Client: My target is a putative reductase from Roseobacteraceae, with this sequence: MTIVYGLKNCDTCRKAMKSLGEVDFVDVRNTGVPEEILNSAYEQFQDSLVNKRSTTWRNLGEDEREEAPISLLMRHPTLMKRPLIEQDGKFFLGWTKEIEAELT

My starting design is a 93-residue minibinder: GPSLAERLIRYLRGLTNFATRILFEYSQRARDPELKEAAKQLMREIIRRNIRLSNLLQEKEDNITPEDLARVRRVINENAAEIAEVVAAILAQ

The two are predicted to dock like this:
Amino acid sequence: MTIVYGLKNCDTCRKAMKSLGEVDFVDVRNTGVPEEILNSAYEQFQDSLVNKRSTTWRNLGEDEREEAPISLLMRHPTLMKRPLIEQDGKFFLGWTKEIEAELT
Amino acid sequence: GPSLAERLIRYLRGLTNFATRILFEYSQRARDPELKEAAKQLMREIIRRNIRLSNLLQEKEDNITPEDLARVRRVINENAAEIAEVVAAILAQ
Repeated sequence: MTIVYGLKNCDTCRKAMKSLGEVDFVDVRNTGVPEEILNSAYEQFQDSLVNKRSTTWRNLGEDEREEAPISLLMRHPTLMKRPLIEQDGKFFLGWTKEIEAELT
Repeated sequence: GPSLAERLIRYLRGLTNFATRILFEYSQRARDPELKEAAKQLMREIIRRNIRLSNLLQEKEDNITPEDLARVRRVINENAAEIAEVVAAILAQ
């Protein structure tokens, strides 16, 4: 079973979902990412989980940028790089040829 | 202000975060590998239920019916019952 965390207007997310077929999609802006999913993903991806080139990041105050990453991602889900894909308890970040080969 | 759907989605997000945190904590206490796996699988089931219910509520927006609310209640109650069963089993080991 596959869950895709991302945004509807993200081209990479759409490519991933088209290739993956039947998935549960989470629009992170609306639903957010469960804290335990963020914890697990952060364990694996660390700082690369956070999109510091996003508009959301640029609009943060200096104090907010220094917060613990999980707290920040819970308040601002659009800071998480996307797609974050969970399949059978394993996490993948982004949509590369290697990820596509493994998940399809 | 926020619609009933938006308020329910936010409420369900909070409940899901609380439920998965409890299941994670108790999965760490489980000595029995089957109970540990059961807690982890229940976390995933709760997340899936929340995703599907939130997507339904999002589609409905201002058209939420009593049947939709009954569905929300059933999911919340099912989650609570299963959490209690798994935690009780871990406490009893």

Where does it sit?

Consultant: Its first two helices lie across target strands carrying I3, D24 to D27 and E86, and the neighbouring helices and loop from N30 to I37. The site mixes hydrophobic side chains, acidic groups and accessible backbone. Every structure and outcome we discuss is computed, and none comes from measurement.

Client: What does N17K do in the binder's helix 1?

Consultant: N17 hydrogen-bonds to the backbone of target E35. The change is expected to hurt, so the starting design remains our reference, the best so far, on which each mutant is built. The mutant has no reliable placement on the target. Lysine's charge may sit poorly near the binder's own R13 and R21.

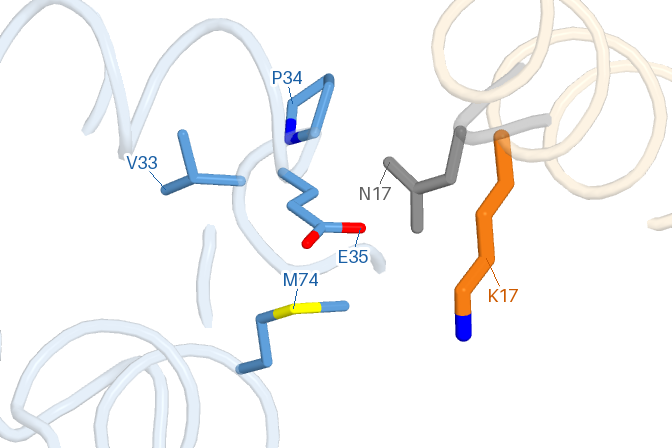
N17K beside target V33, P34, E35 and M74, with the old side chain gray, the new one orange and target residues blue. Dashes in these pictures mark polar contacts in a single prediction; only those that persist from model to model count as bonds in the text.

Client: And T20K with F24Y?

Consultant: Both sit in helix 1, where T20 grazes target E36 and F24 rests against it. The pair is predicted to be damaging and is dropped. With the mutant's position uncertain, contacts cannot tell us whether the added charge or the added hydroxyl is responsible.

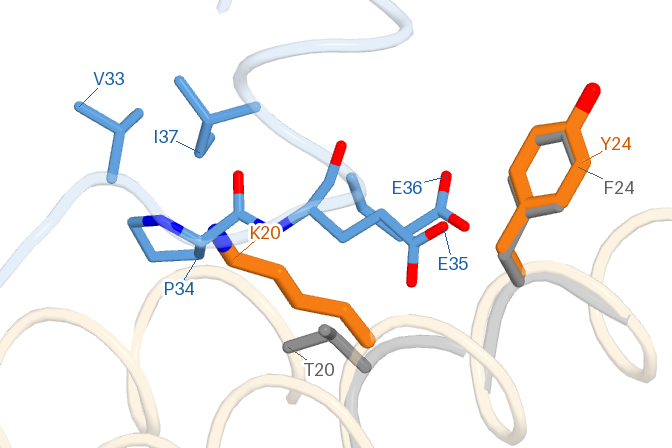
T20K and F24Y, overlaid on the reference pose, with target V33, P34, E35, E36 and I37.

Client: How about N17V with I47F?

Consultant: N17 has its backbone bond to target E35, while I47, in helix 2, nestles against target P34 and I37. Together the changes are expected to hurt, and neither is kept. No dependable arrangement emerges. A branched valine or a bulky ring could disturb the fit, but this mutant cannot separate them.

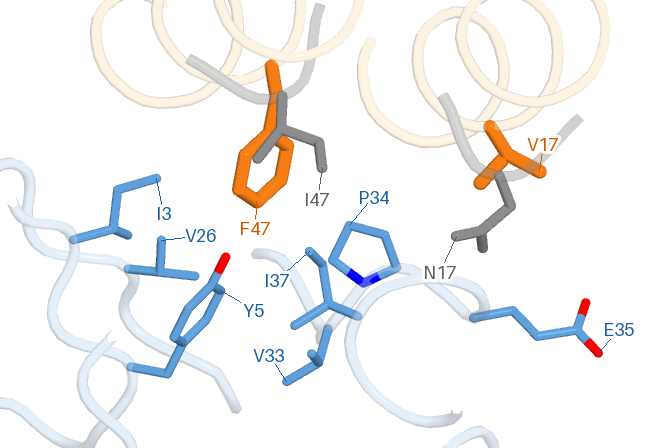
N17V and I47F with target I3, Y5, V26, V33, P34, E35 and I37.

Client: What happens with I51A?

Consultant: I51, in helix 2, touches I3 and V26 on the target's strands. Alanine is predicted to be highly advantageous, and this mutant becomes the reference. A51 still meets V26, and binder R48 now reaches target I3 and D24, forming a salt bridge with the latter. The smaller side chain probably lets the helix settle against the strands, so trimming one residue improves a neighbour's contacts.

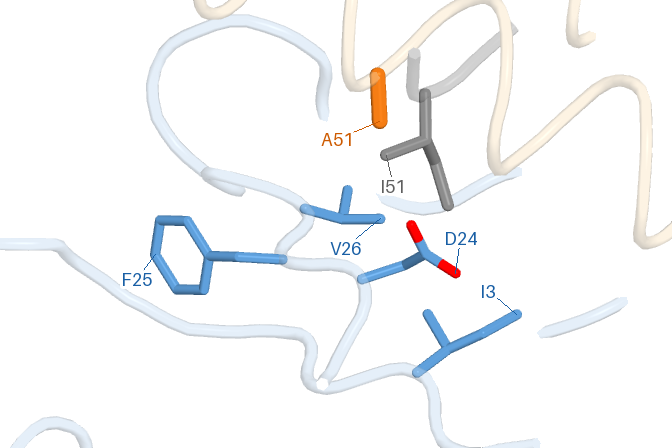
I51A with target I3, D24, F25 and V26.

Client: With A51 in place, what about Q58M?

Consultant: Q58, further along helix 2, hydrogen-bonds to target N30. Methionine is predicted to be tolerated, with no real gain, so it is not adopted. It lies against target D27 and N30, while binder R13 loses its bond to the backbone of target M74. The added packing may roughly offset the lost hydrogen bonds.

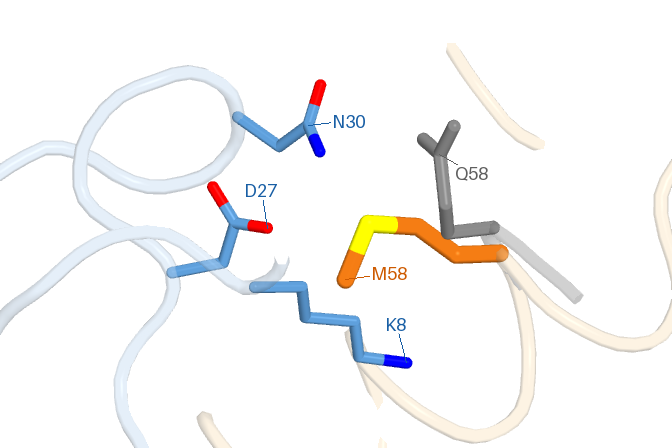
Q58M with target K8, D27 and N30.

Client: And A51V together with E59R?

Consultant: In helix 2, A51 touches target V26, whereas E59 has no lasting contact with the target. This pair is expected to hurt badly, and the reference stands. The mutant cannot be placed with confidence. Valine may bring back the crowding suspected for isoleucine, though the charge reversal at 59 could also contribute.

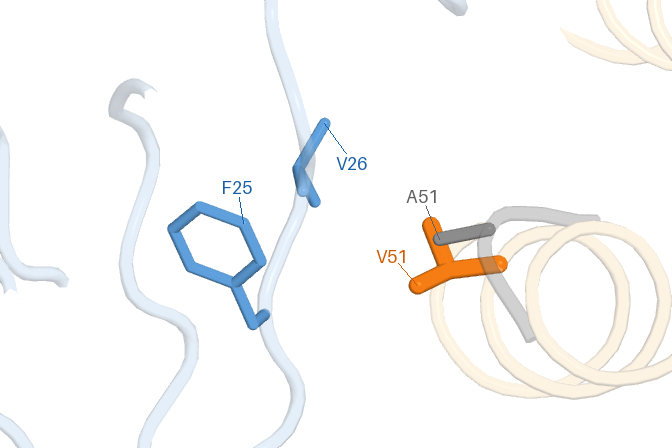
A51V with target F25 and V26.

Client: What does R48K do?

Consultant: R48, in helix 2, lies along target M1, I3 and D24 and pairs with the charge of D24. Lysine is predicted to be damaging, so arginine stays. K48 still touches I3 and D24, but the salt bridge and M1 contact disappear, as does binder R13's backbone bond. Positive charge alone seems insufficient; arginine's reach and broad hydrogen-bonding tip probably matter.

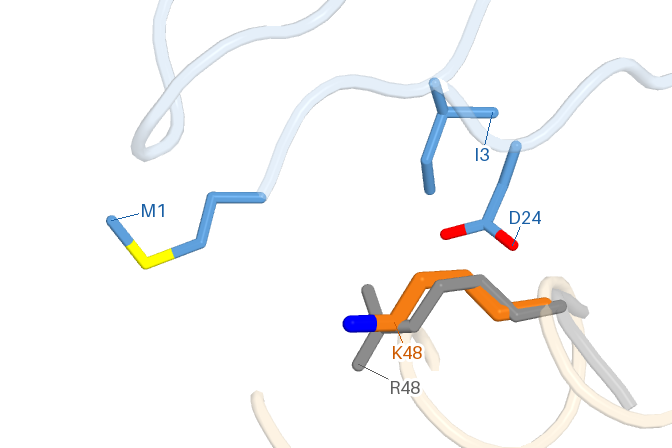
R48K with target M1, I3 and D24.

Client: And the same swap in helix 1, R13K?

Consultant: R13 leans on target T31 and bonds to the backbone of target M74. Here lysine is predicted to be tolerated, leaving the reference unchanged. K13 keeps the T31 contact without the hydrogen bond, which suggests that this bond contributes little.

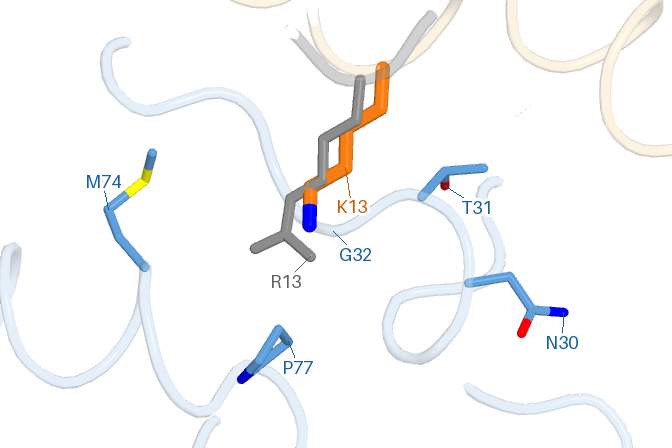
R13K with target N30, T31, G32, M74 and P77.

Client: What about F18V with K36A?

Consultant: Neither F18 in helix 1 nor K36 in helix 2 consistently touches the target. The changes are expected neither to help nor to hurt, and are not carried forward. Both replacements also stay clear of the interface, which probably explains the result.

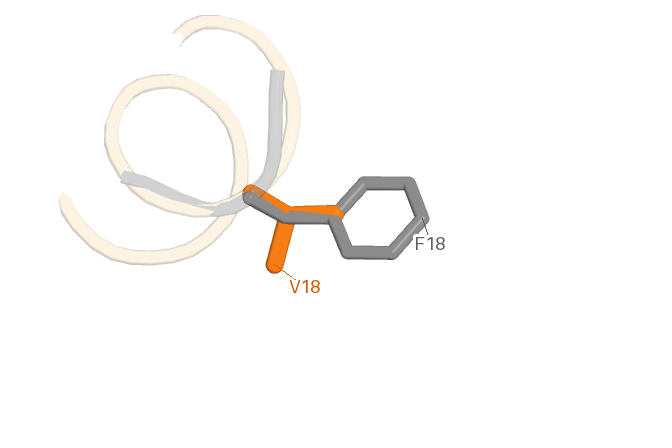
F18V, with no target residue near enough to draw.

Client: How does N55Q with E85A fare?

Consultant: N55, in helix 2, hydrogen-bonds to the backbone of target F25; E85, in helix 3, has no regular target partner. The combination is predicted to be damaging and is set aside. Neither new residue holds a target contact. Glutamine's extra methylene probably moves the amide out of register with the strand, although an effect of E85A cannot be excluded.

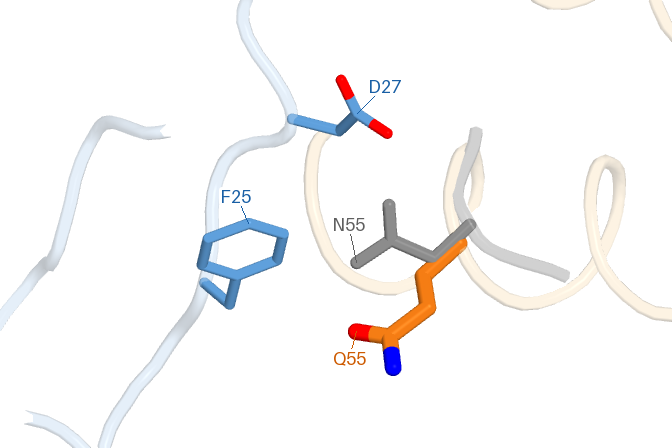
N55Q with target F25 and D27.

Client: What about T20V?

Consultant: In the current reference, T20 of helix 1 rests on target P34. Valine is expected to hurt, so threonine stays. V20 touches both P34 and target E36, so more contact need not mean a better design. Replacing a hydroxyl with a methyl may be unfavorable beside that acidic side chain.

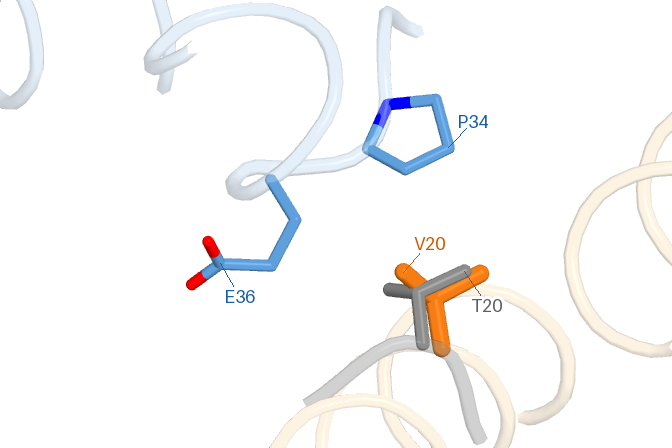
T20V with target P34 and E36.

Client: And N17L?

Consultant: N17 still bonds to the backbone of target E35. Leucine is predicted to be tolerated, but does not displace the reference. It only brushes target P34; binder M43 gains contact with target E36, and R13's backbone bond goes. Packing elsewhere may compensate, so the hydrogen bond at 17 appears dispensable in this setting.

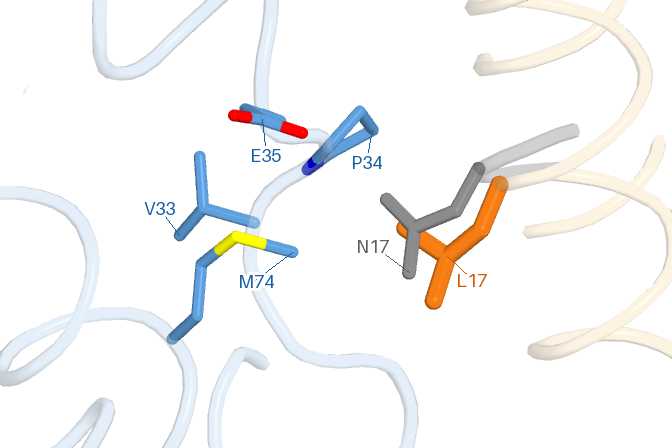
N17L with target V33, P34, E35 and M74.

Client: What comes of I9Q with S54M?

Consultant: I9, in helix 1, sits against target N30, and S54, in helix 2, skims target T31. The pair is predicted to be severely damaging and is discarded. M54 now presses on T31, but Q9 hardly reaches N30. Binder A51 also leaves target V26, and R13 loses its backbone bond. Methionine may prop helix 2 away from the strands while glutamine weakens the packing of helix 1; their separate shares are unknown.

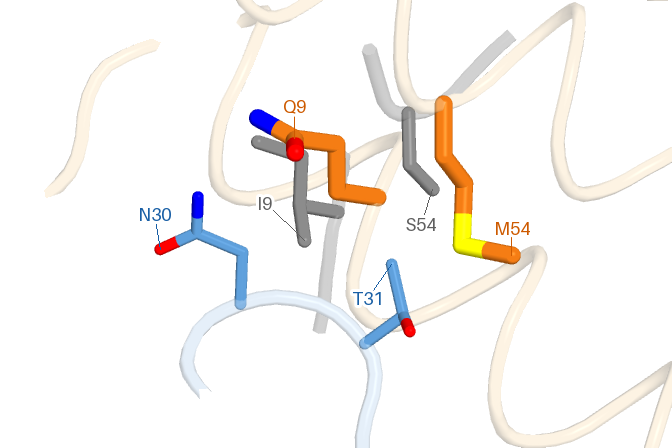
I9Q and S54M with target N30 and T31.

Client: How about R48M?

Consultant: R48 combines packing against target M1, I3 and D24 with its salt bridge to D24. Methionine is expected to hurt, and is not kept. It spreads over target I3, D24, F25 and V26 but cannot pair charges. Lysine and methionine both give up the salt bridge and the M1 contact, suggesting that extra hydrophobic packing cannot replace them.

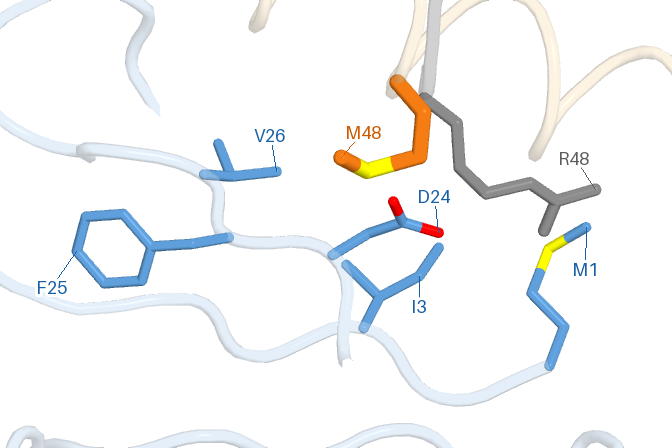
R48M with target M1, I3, D24, F25 and V26.

Client: And N17Q with Q58D?

Consultant: N17 bonds to the backbone of target E35, and Q58 to target N30. These changes are expected to help, and both join A51 in the new reference. Each keeps its hydrogen bond, and D58 adds a salt bridge to target K8, despite lying near the negative charge of target D27. That attraction plausibly outweighs the repulsion, but neither change appears alone, so the credit belongs to the pair.

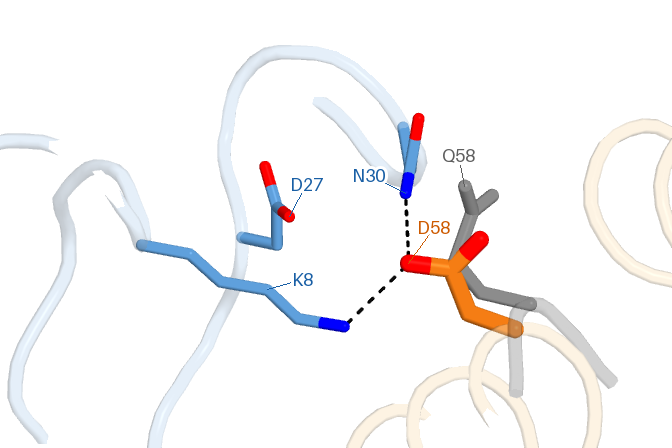
Q58D with target K8, D27 and N30.

Client: What does L69V do to that reference?

Consultant: L69 is in helix 3 and makes no sustained target contact. Valine is predicted to be tolerated, without benefit, so leucine remains. V69 does not engage the target either, and a smaller hydrophobic residue there probably leaves the interface undisturbed.

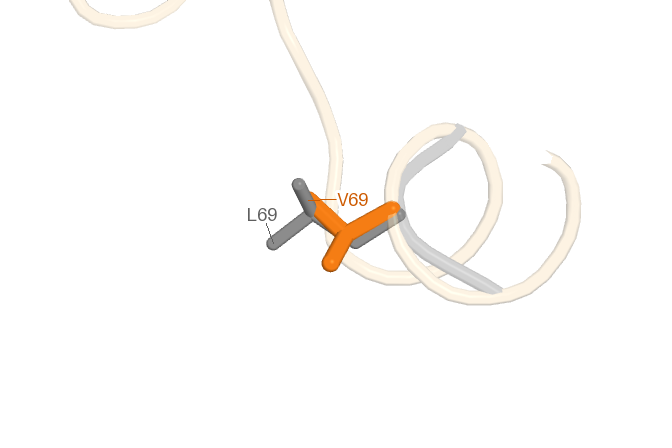
L69V, with no target residue close enough to show.

Client: What about T16L with R52Y?

Consultant: T16, in helix 1, lightly touches target P34, while R52, in helix 2, forms a salt bridge with target D24. This mutant is expected to hurt greatly and is dropped. Its placement is too uncertain to read contacts from. Tyrosine cannot supply the salt bridge, a plausible cost, but the larger leucine could also crowd the target's loop.

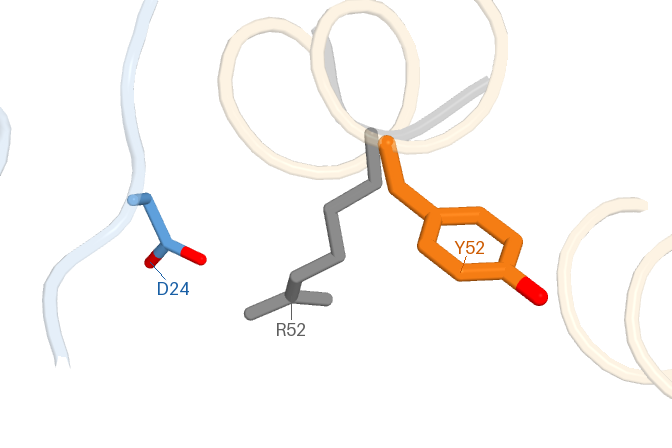
R52Y with target D24.

Client: And I47F by itself?

Consultant: I47, in helix 2, fits against target P34 and I37. Phenylalanine is predicted to be damaging, so isoleucine stays. The ring keeps P34 and reaches target Y5, V26 and T31, but leaves I37. In the binder's helix 1, Q17 loses its bond to E35, T20 leaves P34, and R13 switches from the backbone of target M74 to that of R29. The ring seems to win its contacts by shifting the other helix out of place.

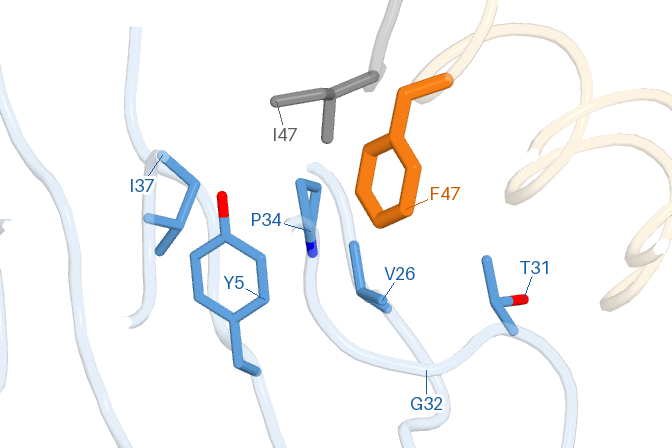
I47F with target Y5, V26, T31, G32, P34 and I37.

Client: Which design is best overall?

Consultant: The one carrying N17Q, I51A and Q58D. Together they are predicted to be highly advantageous over the start, and the interface is modelled with confidence. Its sequence is: GPSLAERLIRYLRGLTQFATRILFEYSQRARDPELKEAAKQLMREIIRRNARLSNLLDEKEDNITPEDLARVRRVINENAAEIAEVVAAILAQ

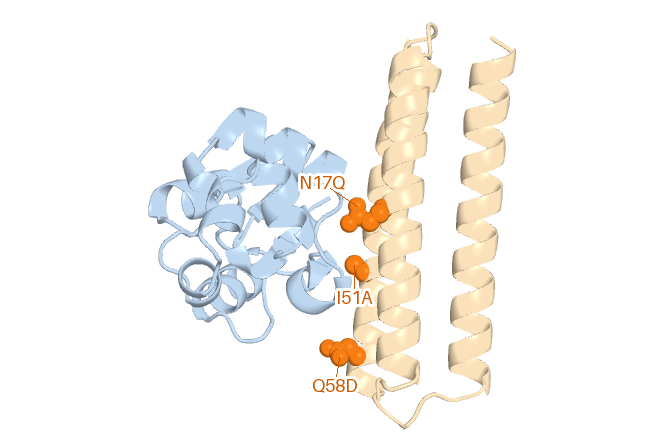
The whole final complex, with the target pale blue, the binder pale orange and the side chains changed by N17Q, I51A and Q58D as orange spheres.

Client: So what does this target want from a binder?

Consultant: Along helix 2, the predictions favor modest hydrophobic side chains flanked by well-placed polar ones. That means a small alanine at 51 against target V26, and isoleucine at 47 against target P34 and I37. Arginines at 48 and 52 pair with target D24, and a short amide at 55 meets the backbone of target F25. Aspartate at 58, beside target K8 and N30, is favored together with glutamine at 17, on the backbone of target E35.

In helix 1, they also favor keeping I9 against target N30 and threonine at 20 against target P34, while position 13 accepts arginine or lysine. Binder F24 and M43 cover target E36, and R44 pairs with target E86, though no mutant isolates their value.

The predictions argue against a large ring at 47, lysine or methionine at 48, lysine at 17, valine at 20 and bulk at 51. With less certainty, because the changes come in pairs, they discourage enlarging 54, lengthening 55 or removing the charge at 52. Above all, avoid adding contacts at one position at the expense of the fit of both helices.